# Substitutions in a minibinder against holo-[acyl-carrier-protein] synthase

The target was holo-[acyl-carrier-protein] synthase from Undibacterium.

Target sequence: MMPTPAPFSAFRIRQRRRFAARPSVCCDLAFIPAVTASLQQFGDRYLHKIFTPAEIQDARPGSCGFAASLAARFAAKEACFKLLNPDADTALPWKQVEVVRPQGRAPFIRLHQEIRHIAARQGIYHIAVSLSHDQDYAIAVASTSGYS

Starting binder: SFEEVAAELEKEIDEAIAELEDMISPKLIEKLKEDKAEVLEQDNIDDMVSWADALLELIKKLKKHEEALAAS

Backbone model:
Amino acid sequence: MMPTPAPFSAFRIRQRRRFAARPSVCCDLAFIPAVTASLQQFGDRYLHKIFTPAEIQDARPGSCGFAASLAARFAAKEACFKLLNPDADTALPWKQVEVVRPQGRAPFIRLHQEIRHIAARQGIYHIAVSLSHDQDYAIAVASTSGYS
Amino acid sequence: SFEEVAAELEKEIDEAIAELEDMISPKLIEKLKEDKAEVLEQDNIDDMVSWADALLELIKKLKKHEEALAAS
């Protein structure tokens, strides 16, 4: 028998935390066919608006994986914006949140310009990231508490 | 208690994943199950709840997107 939640259950703890504390882990997704469609419709304009040259180069492991690799990086940027919750600006600075994938090491986030300063004011200097994709979806997890 | 919170979150996440199981690829389902294990491996309630909330939000977004595709 599943019990009815008590006042101090996981549900009640989560409700109080949502109003008081900023999350240390955020996730997001991207629909890979939508990235493919954007590439077909806008080409290089889409690429250079969202991604740094290094990210584009890293995503080109072969033609069959390019859109999926970009989608994973897009999801990572979205997760990072949820984590950082930048204040006054409605325009997202996509390239200021850069996914870096060092050879033989886990990917991580490099912050630039204004978004780096926003993060530093919150005491955030490192963001770990996990990227995954299959078929239609890419998902990303971003964490300030040392995801591994 | 810590154990009670963990059991409630595990059940909630399992139910959410089960609702997705026929909607997205088995490989992504396996990834979500791995993420669930990481939620439950947190050593304090605050981090466990924070991770669980992020995972549940992701699952909800995946389900919502699939439902929108089916309706179009």

All structures and outcomes described here were computed, and no affinity was measured.

## The edges of the interface

The first trial combined K31H, D35I, E57Q and H65I. In the binder's helix 2, Lys31 rested on target Ser132 and Asp35 grazed Val141; in helix 3, Glu57 paired with target Lys82, while His65 contacted Phe31 and hydrogen-bonded to Tyr137. When these substitutions were modeled, the complex was greatly destabilized. Ile35 met Val141, but the binder shifted and lost the Lys82 salt bridge and the Tyr137 hydrogen bond, which may have outweighed the new packing.

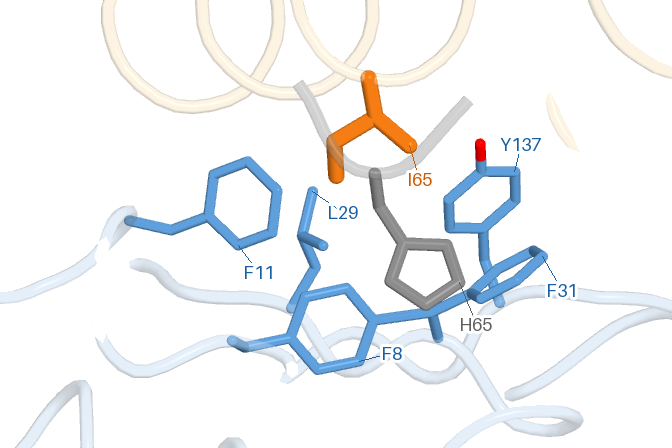
H65I near target Phe31 and Tyr137, with the old side chain gray, the new one orange and target residues blue. Throughout, dashed lines are the polar contacts of just the one model drawn; the text goes by what most predictions agree on, which may be fewer bonds.

Next came S25T, V49E, W51Y and H65I. The binder's loop residue Ser25 hydrogen-bonded to target Asp134, Val49 lay against Ile13, Arg14 and Arg17, and Trp51 covered Val25 and Val141. After these changes, predicted affinity fell below that of the starting design. The binder shifted, and Tyr51 reached only Val25. Glu49 found no stable partner, suggesting that charge could not replace packing beside these arginines.

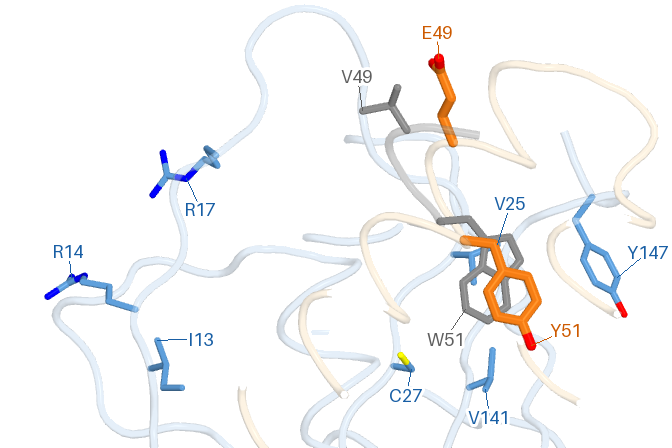
W51Y and V49E with target Ile13, Arg14, Arg17, Val25 and Val141.

V5M and E66M altered opposite ends of the binder, where Val5 in helix 1 touched target Ile13 and Glu66 hydrogen-bonded to Tyr137. Carrying both, the binder was predicted to interact far more weakly. It could not be placed reliably, leaving the cause unclear.

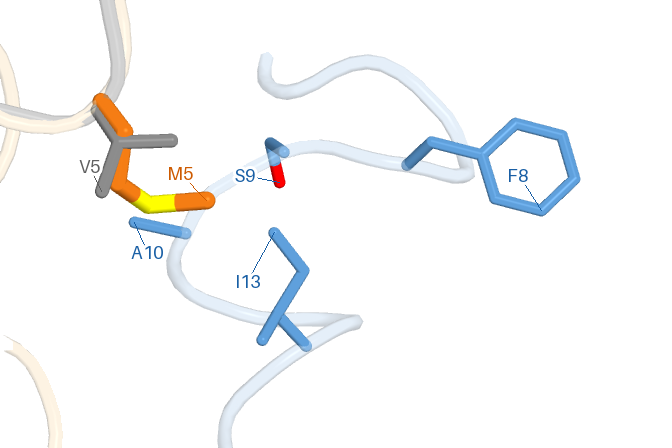
V5M near target Ala10 and Ile13, overlaid on the earlier pose.

## Helix 3 and the target's strands

K61V and L62M replaced the binder's Lys61, which formed a salt bridge with target Asp28, and Leu62, which lay against Leu29 and Tyr137. With these applied, predicted binding was sharply reduced. No dependable arrangement emerged; valine's inability to pair with Asp28 may have contributed.

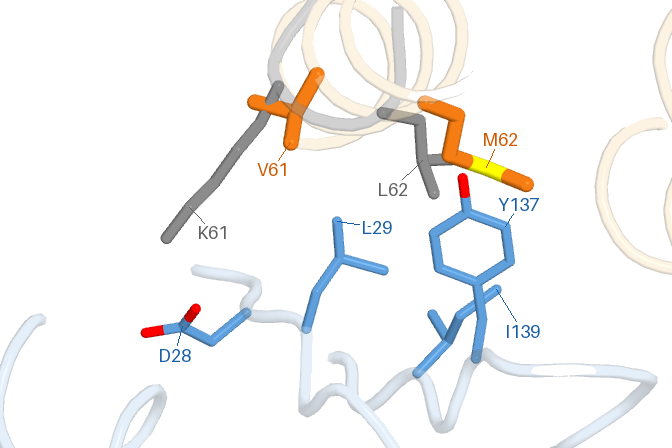
L62M and K61V with target Asp28, Leu29 and Tyr137.

The fifth trial introduced E8D, L58Y, L62E and L69V. Binder Glu8 bonded to the backbone of target Ala10, Leu58 contacted Cys27, Asp28, Leu29 and Ile139, Leu62 lay alongside, and Leu69 touched Phe31. The computed effect was to weaken binding severely. The binder's position was uncertain, but a bulky ring and a carboxylate plausibly suited this largely hydrophobic patch poorly.

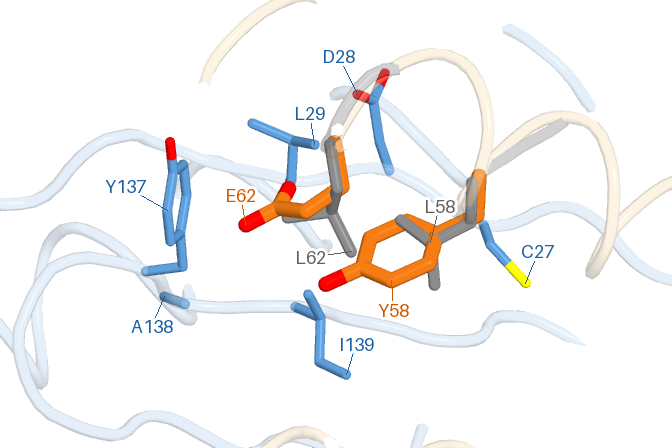
L58Y and L62E near target Cys27, Leu29 and Ile139, overlaid on the earlier pose.

K27Y and W51I changed the binder's Lys27, beside target Asp134, and Trp51, over Val25 and Val141. Together they pushed predicted binding far downward. Tyr27 still met Asp134, but Ile51 lost Val141, perhaps through shorter reach, and helix 1 lost contacts as the binder moved.

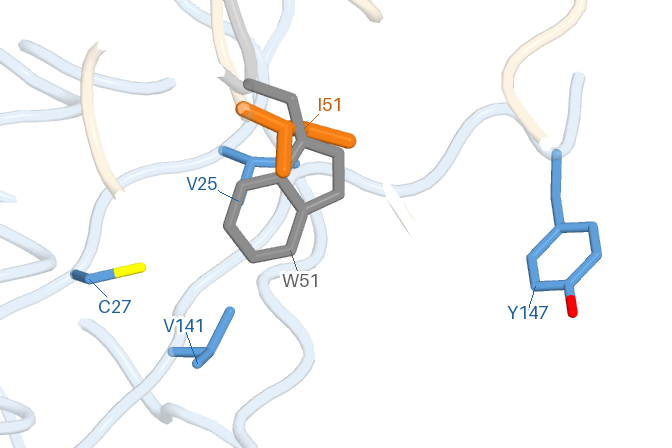
W51I with target Val25 and Val141.

E38K was then paired with W51Y. Glu38, in the binder's helix 2, had no steady partner, whereas Trp51 spanned the two target valines. When the pair was modeled, the complex was stabilized, and this became the best design so far. Tyr51 retained both valines, as an aromatic ring might, while Lys38 remained unengaged. The contacts did not explain the gain.

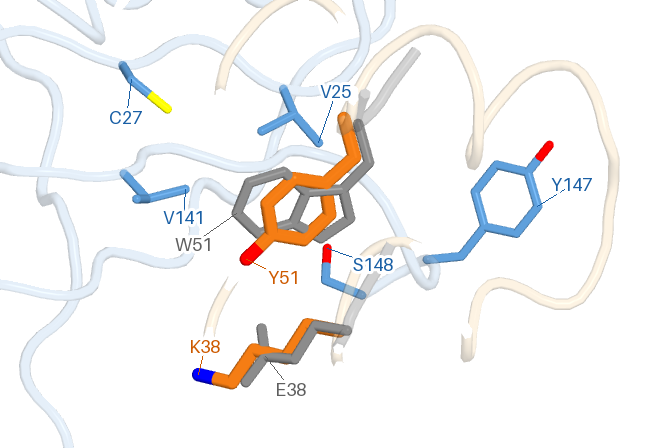
W51Y and E38K with target Val25, Val141 and Tyr147.

## The loop, helix 1 and the periphery

On this new background, S25T and H65I were tried as a pair. Binder Ser25 contacted target Asp134 and Gln135, and His65 contacted Phe31 and Tyr137. Afterward, predicted affinity was far below that of the best design so far. Thr25 kept the Asp134 hydrogen bond, but Ile65 only leaned on Tyr137, and binder Ile24 and Leu28 lost contacts, suggesting that this edge had loosened.

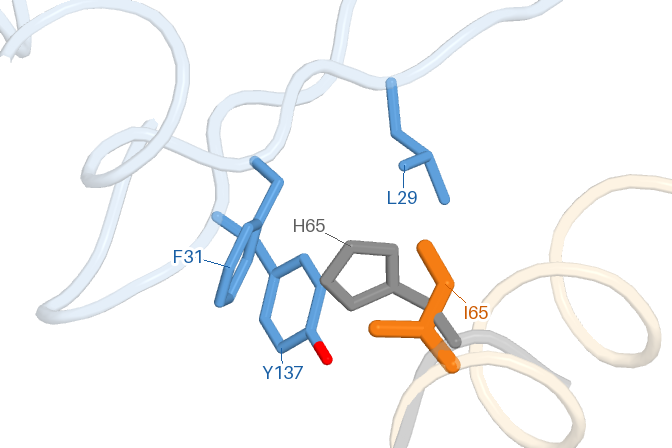
H65I with target Leu29, Phe31 and Tyr137.

E8R, D53M, A54K and L58A followed. Binder Glu8 bonded to target Ala10, Asp53 paired with Arg14, Ala54 sat against Val25 and Cys26, and Leu58 covered Leu29 and Ile139. Carrying these, the binder formed a much weaker modeled interaction. It lay in a different orientation, without the Arg14 pairing at position 53, and Lys54 now met Leu29 and Tyr137. Lysine may not have fitted where alanine had.

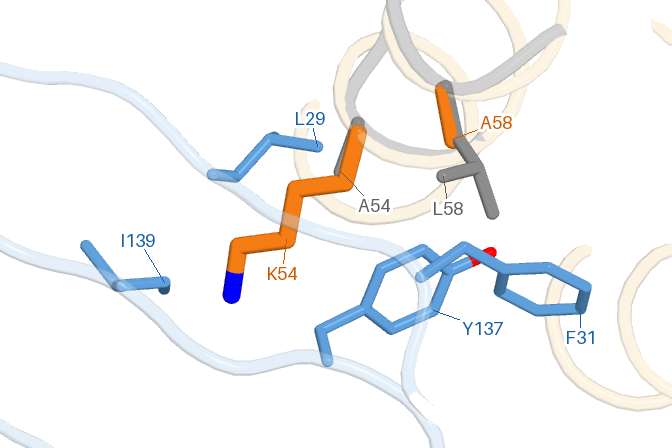
L58A and A54K near target Leu29, Phe31 and Tyr137, with the old binder overlaid on the new pose.

The tenth trial comprised V5W, E8Y, K27R and D46L. Binder Val5 touched target Phe8 and Ile13, Glu8 bonded to Ala10, Lys27 met Asp134, and Asp46 brushed Ile13. With these applied, predicted binding was greatly reduced. Tyr8 found Pro5 and Leu46 found Phe19, but Trp5 disengaged and the salt bridge from binder Glu12 to Arg14 broke. The larger rings may have displaced helix 1.

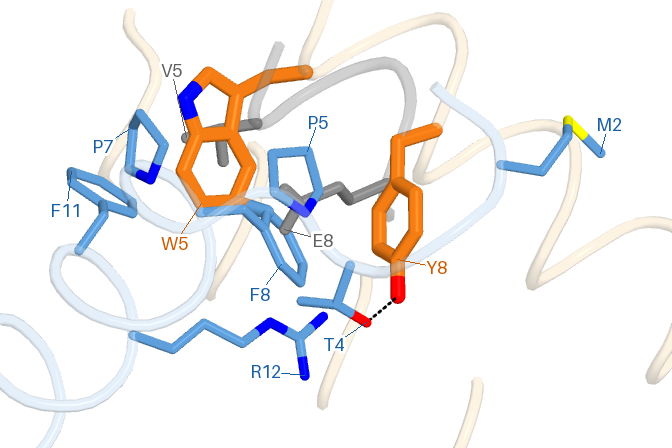
E8Y and V5W near target Pro5, Phe8 and Phe11.

E4D and Y51T replaced binder Glu4, which only grazed target Ala6, and Tyr51, which covered Val25 and Val141. Their computed effect was to weaken binding substantially. Thr51 touched Tyr147 instead of either valine, consistent with a need for a larger side chain there.

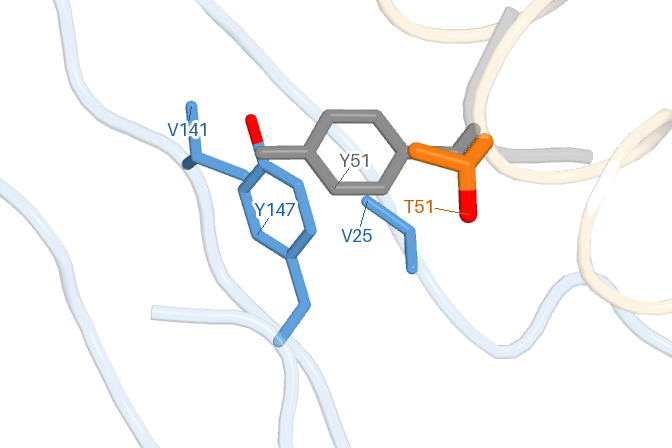
Y51T with target Val25, Val141 and Tyr147.

E4K and E66A changed the same marginal Glu4 and the binder's Glu66, which hydrogen-bonded to target Tyr137. They left predicted binding about where it was and were not retained. Ala66 scarcely reached Tyr137, so that bond appeared dispensable, although new contacts from binder Leu28 and Leu62 to Ile139 may have compensated.

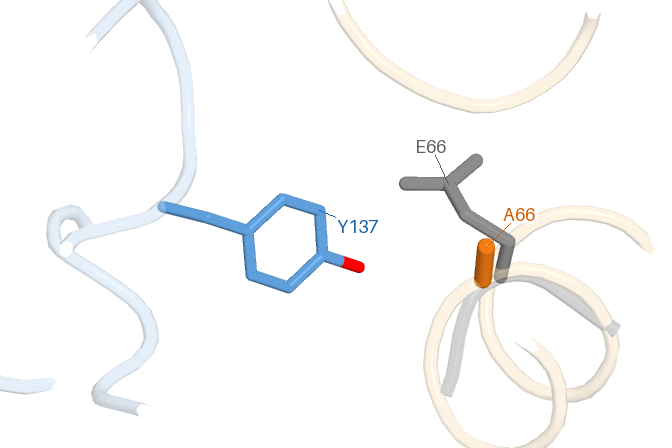
E66A beside target Tyr137.

## Helix 2 and the surface around target Tyr137

D35R, Q42H, A54Q and E66Y came next. Binder Asp35 and Gln42 lightly touched target Val141 and Ser145, respectively; Ala54 sat on Val25 and Cys26, and Glu66 bonded to Tyr137. When the set was modeled, the complex was strongly destabilized. No reliable placement was found; crowding at position 54 was one possible cause.

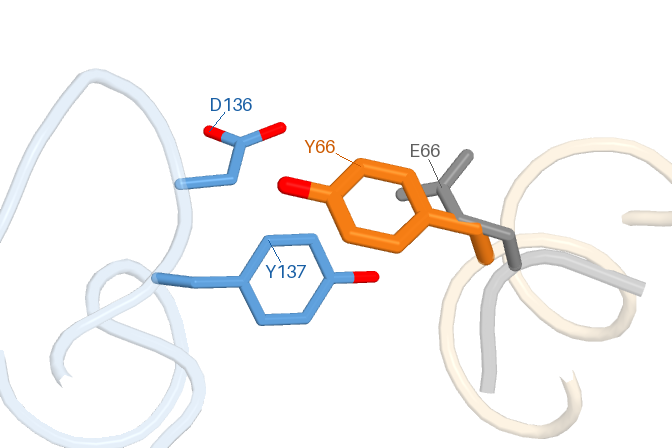
E66Y near target Asp136 and Tyr137, overlaid on the earlier pose.

I24S and H65F altered two binder residues that both contacted target Tyr137, His65 also through a hydrogen bond. After these substitutions, predicted affinity dropped steeply. The binding geometry was uncertain, though shrinking Ile24 could have removed support from Tyr137.

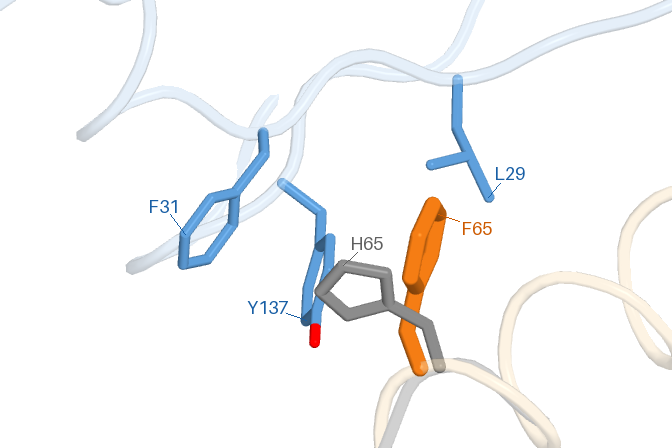
H65F with target Leu29, Phe31 and Tyr137.

S25T and H65I then returned alongside D47V and K60E. Binder Ser25 and His65 hydrogen-bonded to target Asp134 and Tyr137, respectively, Asp47 bonded to Ser24, and Lys60 had no steady partner. Carrying all four, the binder formed a stronger predicted interaction and became the best design so far. Thr25 held Asp134 and Gln135, Val47 brushed Ser24, Val25 and Ser145, and Glu60 stayed free. Binder Leu28 gained Ser132 and Ile139, and Asp35 bonded to Ser130, suggesting a better-seated helix 2. Since S25T and H65I alone had fared badly, D47V, K60E or both made the difference, by a route the contacts left unclear.

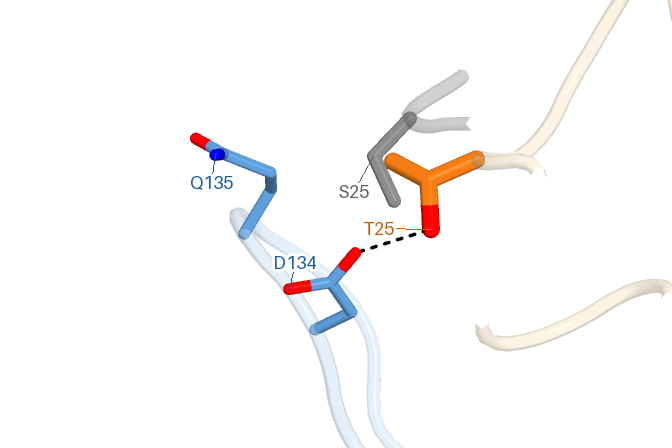
S25T with target Asp134 and Gln135.

K27P and A54G were made on that design, in which binder Lys27 bonded to the backbone of target His133 and Ala54 rested on Cys26 and Cys27. With both applied, predicted binding was severely reduced. The binder could not be positioned with confidence, perhaps because proline and glycine both tend to destabilize helices.

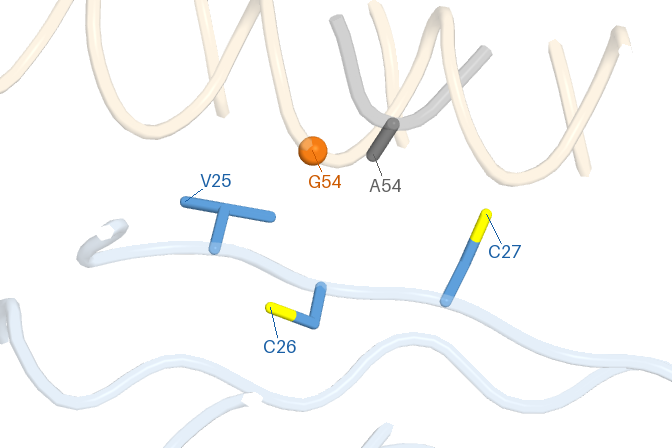
A54G near target Val25, Cys26 and Cys27, overlaid on the earlier pose.

L28F, Y51M, D53H and I65M followed. Binder Leu28 nestled among target Ser132, His133, Asp134, Tyr137 and Ile139; Tyr51 covered the valines, Asp53 paired with Arg14, and Ile65 touched Tyr137. The computed effect was to weaken binding greatly. No trustworthy arrangement resulted, with crowding by Phe28 and loss of the Asp53 charge among the possible reasons.

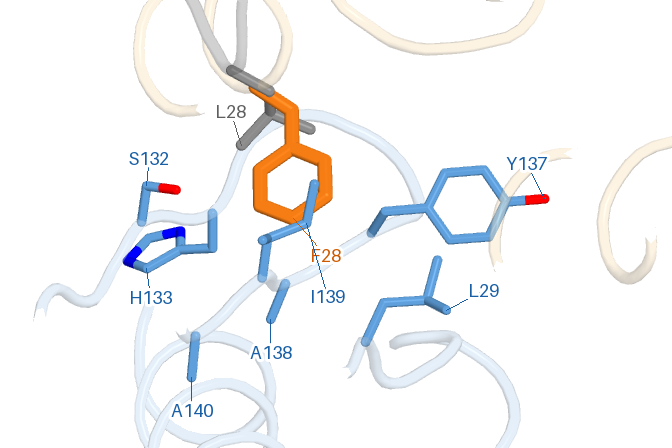
L28F near target Ser132, His133, Tyr137 and Ile139, overlaid on the earlier pose.

T25S, K38E, Y51W and I65H restored starting residues. Binder Thr25 had contacted target Asp134 and Gln135, Lys38 had reached Tyr147, Tyr51 had covered both valines, and Ile65 had touched Tyr137. The reversions pushed predicted binding far downward. His65 recovered its hydrogen bond, but Glu38 disengaged, Trp51 missed Val141, and helix 2 lost further contacts. D47V and K60E therefore seemed insufficient on their own.

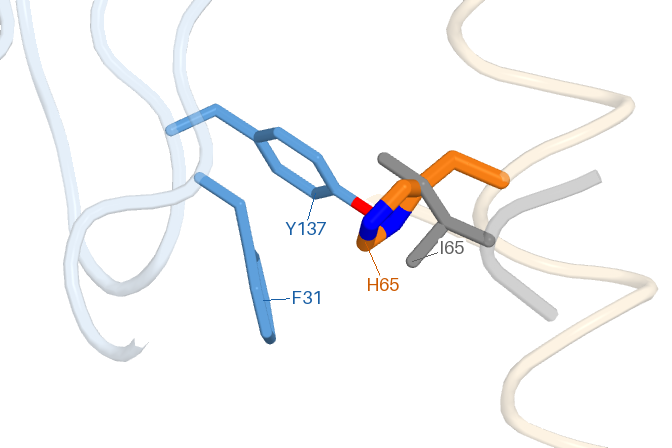
I65H near target Phe31 and Tyr137, with the old binder overlaid on the new pose.

## What the target wants from a binder

The best design overall carried S25T, E38K, D47V, W51Y, K60E and H65I, and was predicted to bind far better than the starting design.

Final binder: SFEEVAAELEKEIDEAIAELEDMITPKLIEKLKEDKAKVLEQDNIDVMVSYADALLELIEKLKKIEEALAAS

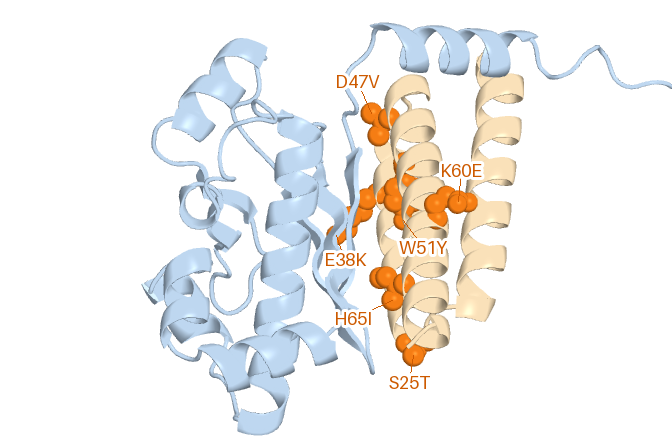
The final complex, with the target pale blue, the binder pale orange and side chains that differ from the start as orange spheres.

Because substitutions always came in groups, preferences at single positions remain inferences. The predictions favored a hydrophobic center: binder leucines 28, 58 and 62 against the strand surface containing target Leu29, Tyr137 and Ile139, a small alanine at 54, and an aromatic ring at 51, tyrosine in the best design, spanning Val25 and Val141. Binder Val5 and Ile45 covered target Ile13, and Leu69 covered Phe31.

Around this center, they favored complementary charges, with binder Glu12 and Asp53 facing target Arg14, Glu57 facing Lys82, and Lys61 facing Asp28 and Glu78. A small hydroxyl side chain at binder position 25 suited target Asp134. Thr25 and Ile65 were favored only in combination with Val47 and Glu60, while positions 4 and 66 tolerated lysine and alanine together.

The predictions disfavored variants that enlarged positions 5, 28 or 54, replaced the central leucines, removed the ring at 51, abolished the salt bridges, or put proline and glycine into the contacting helices.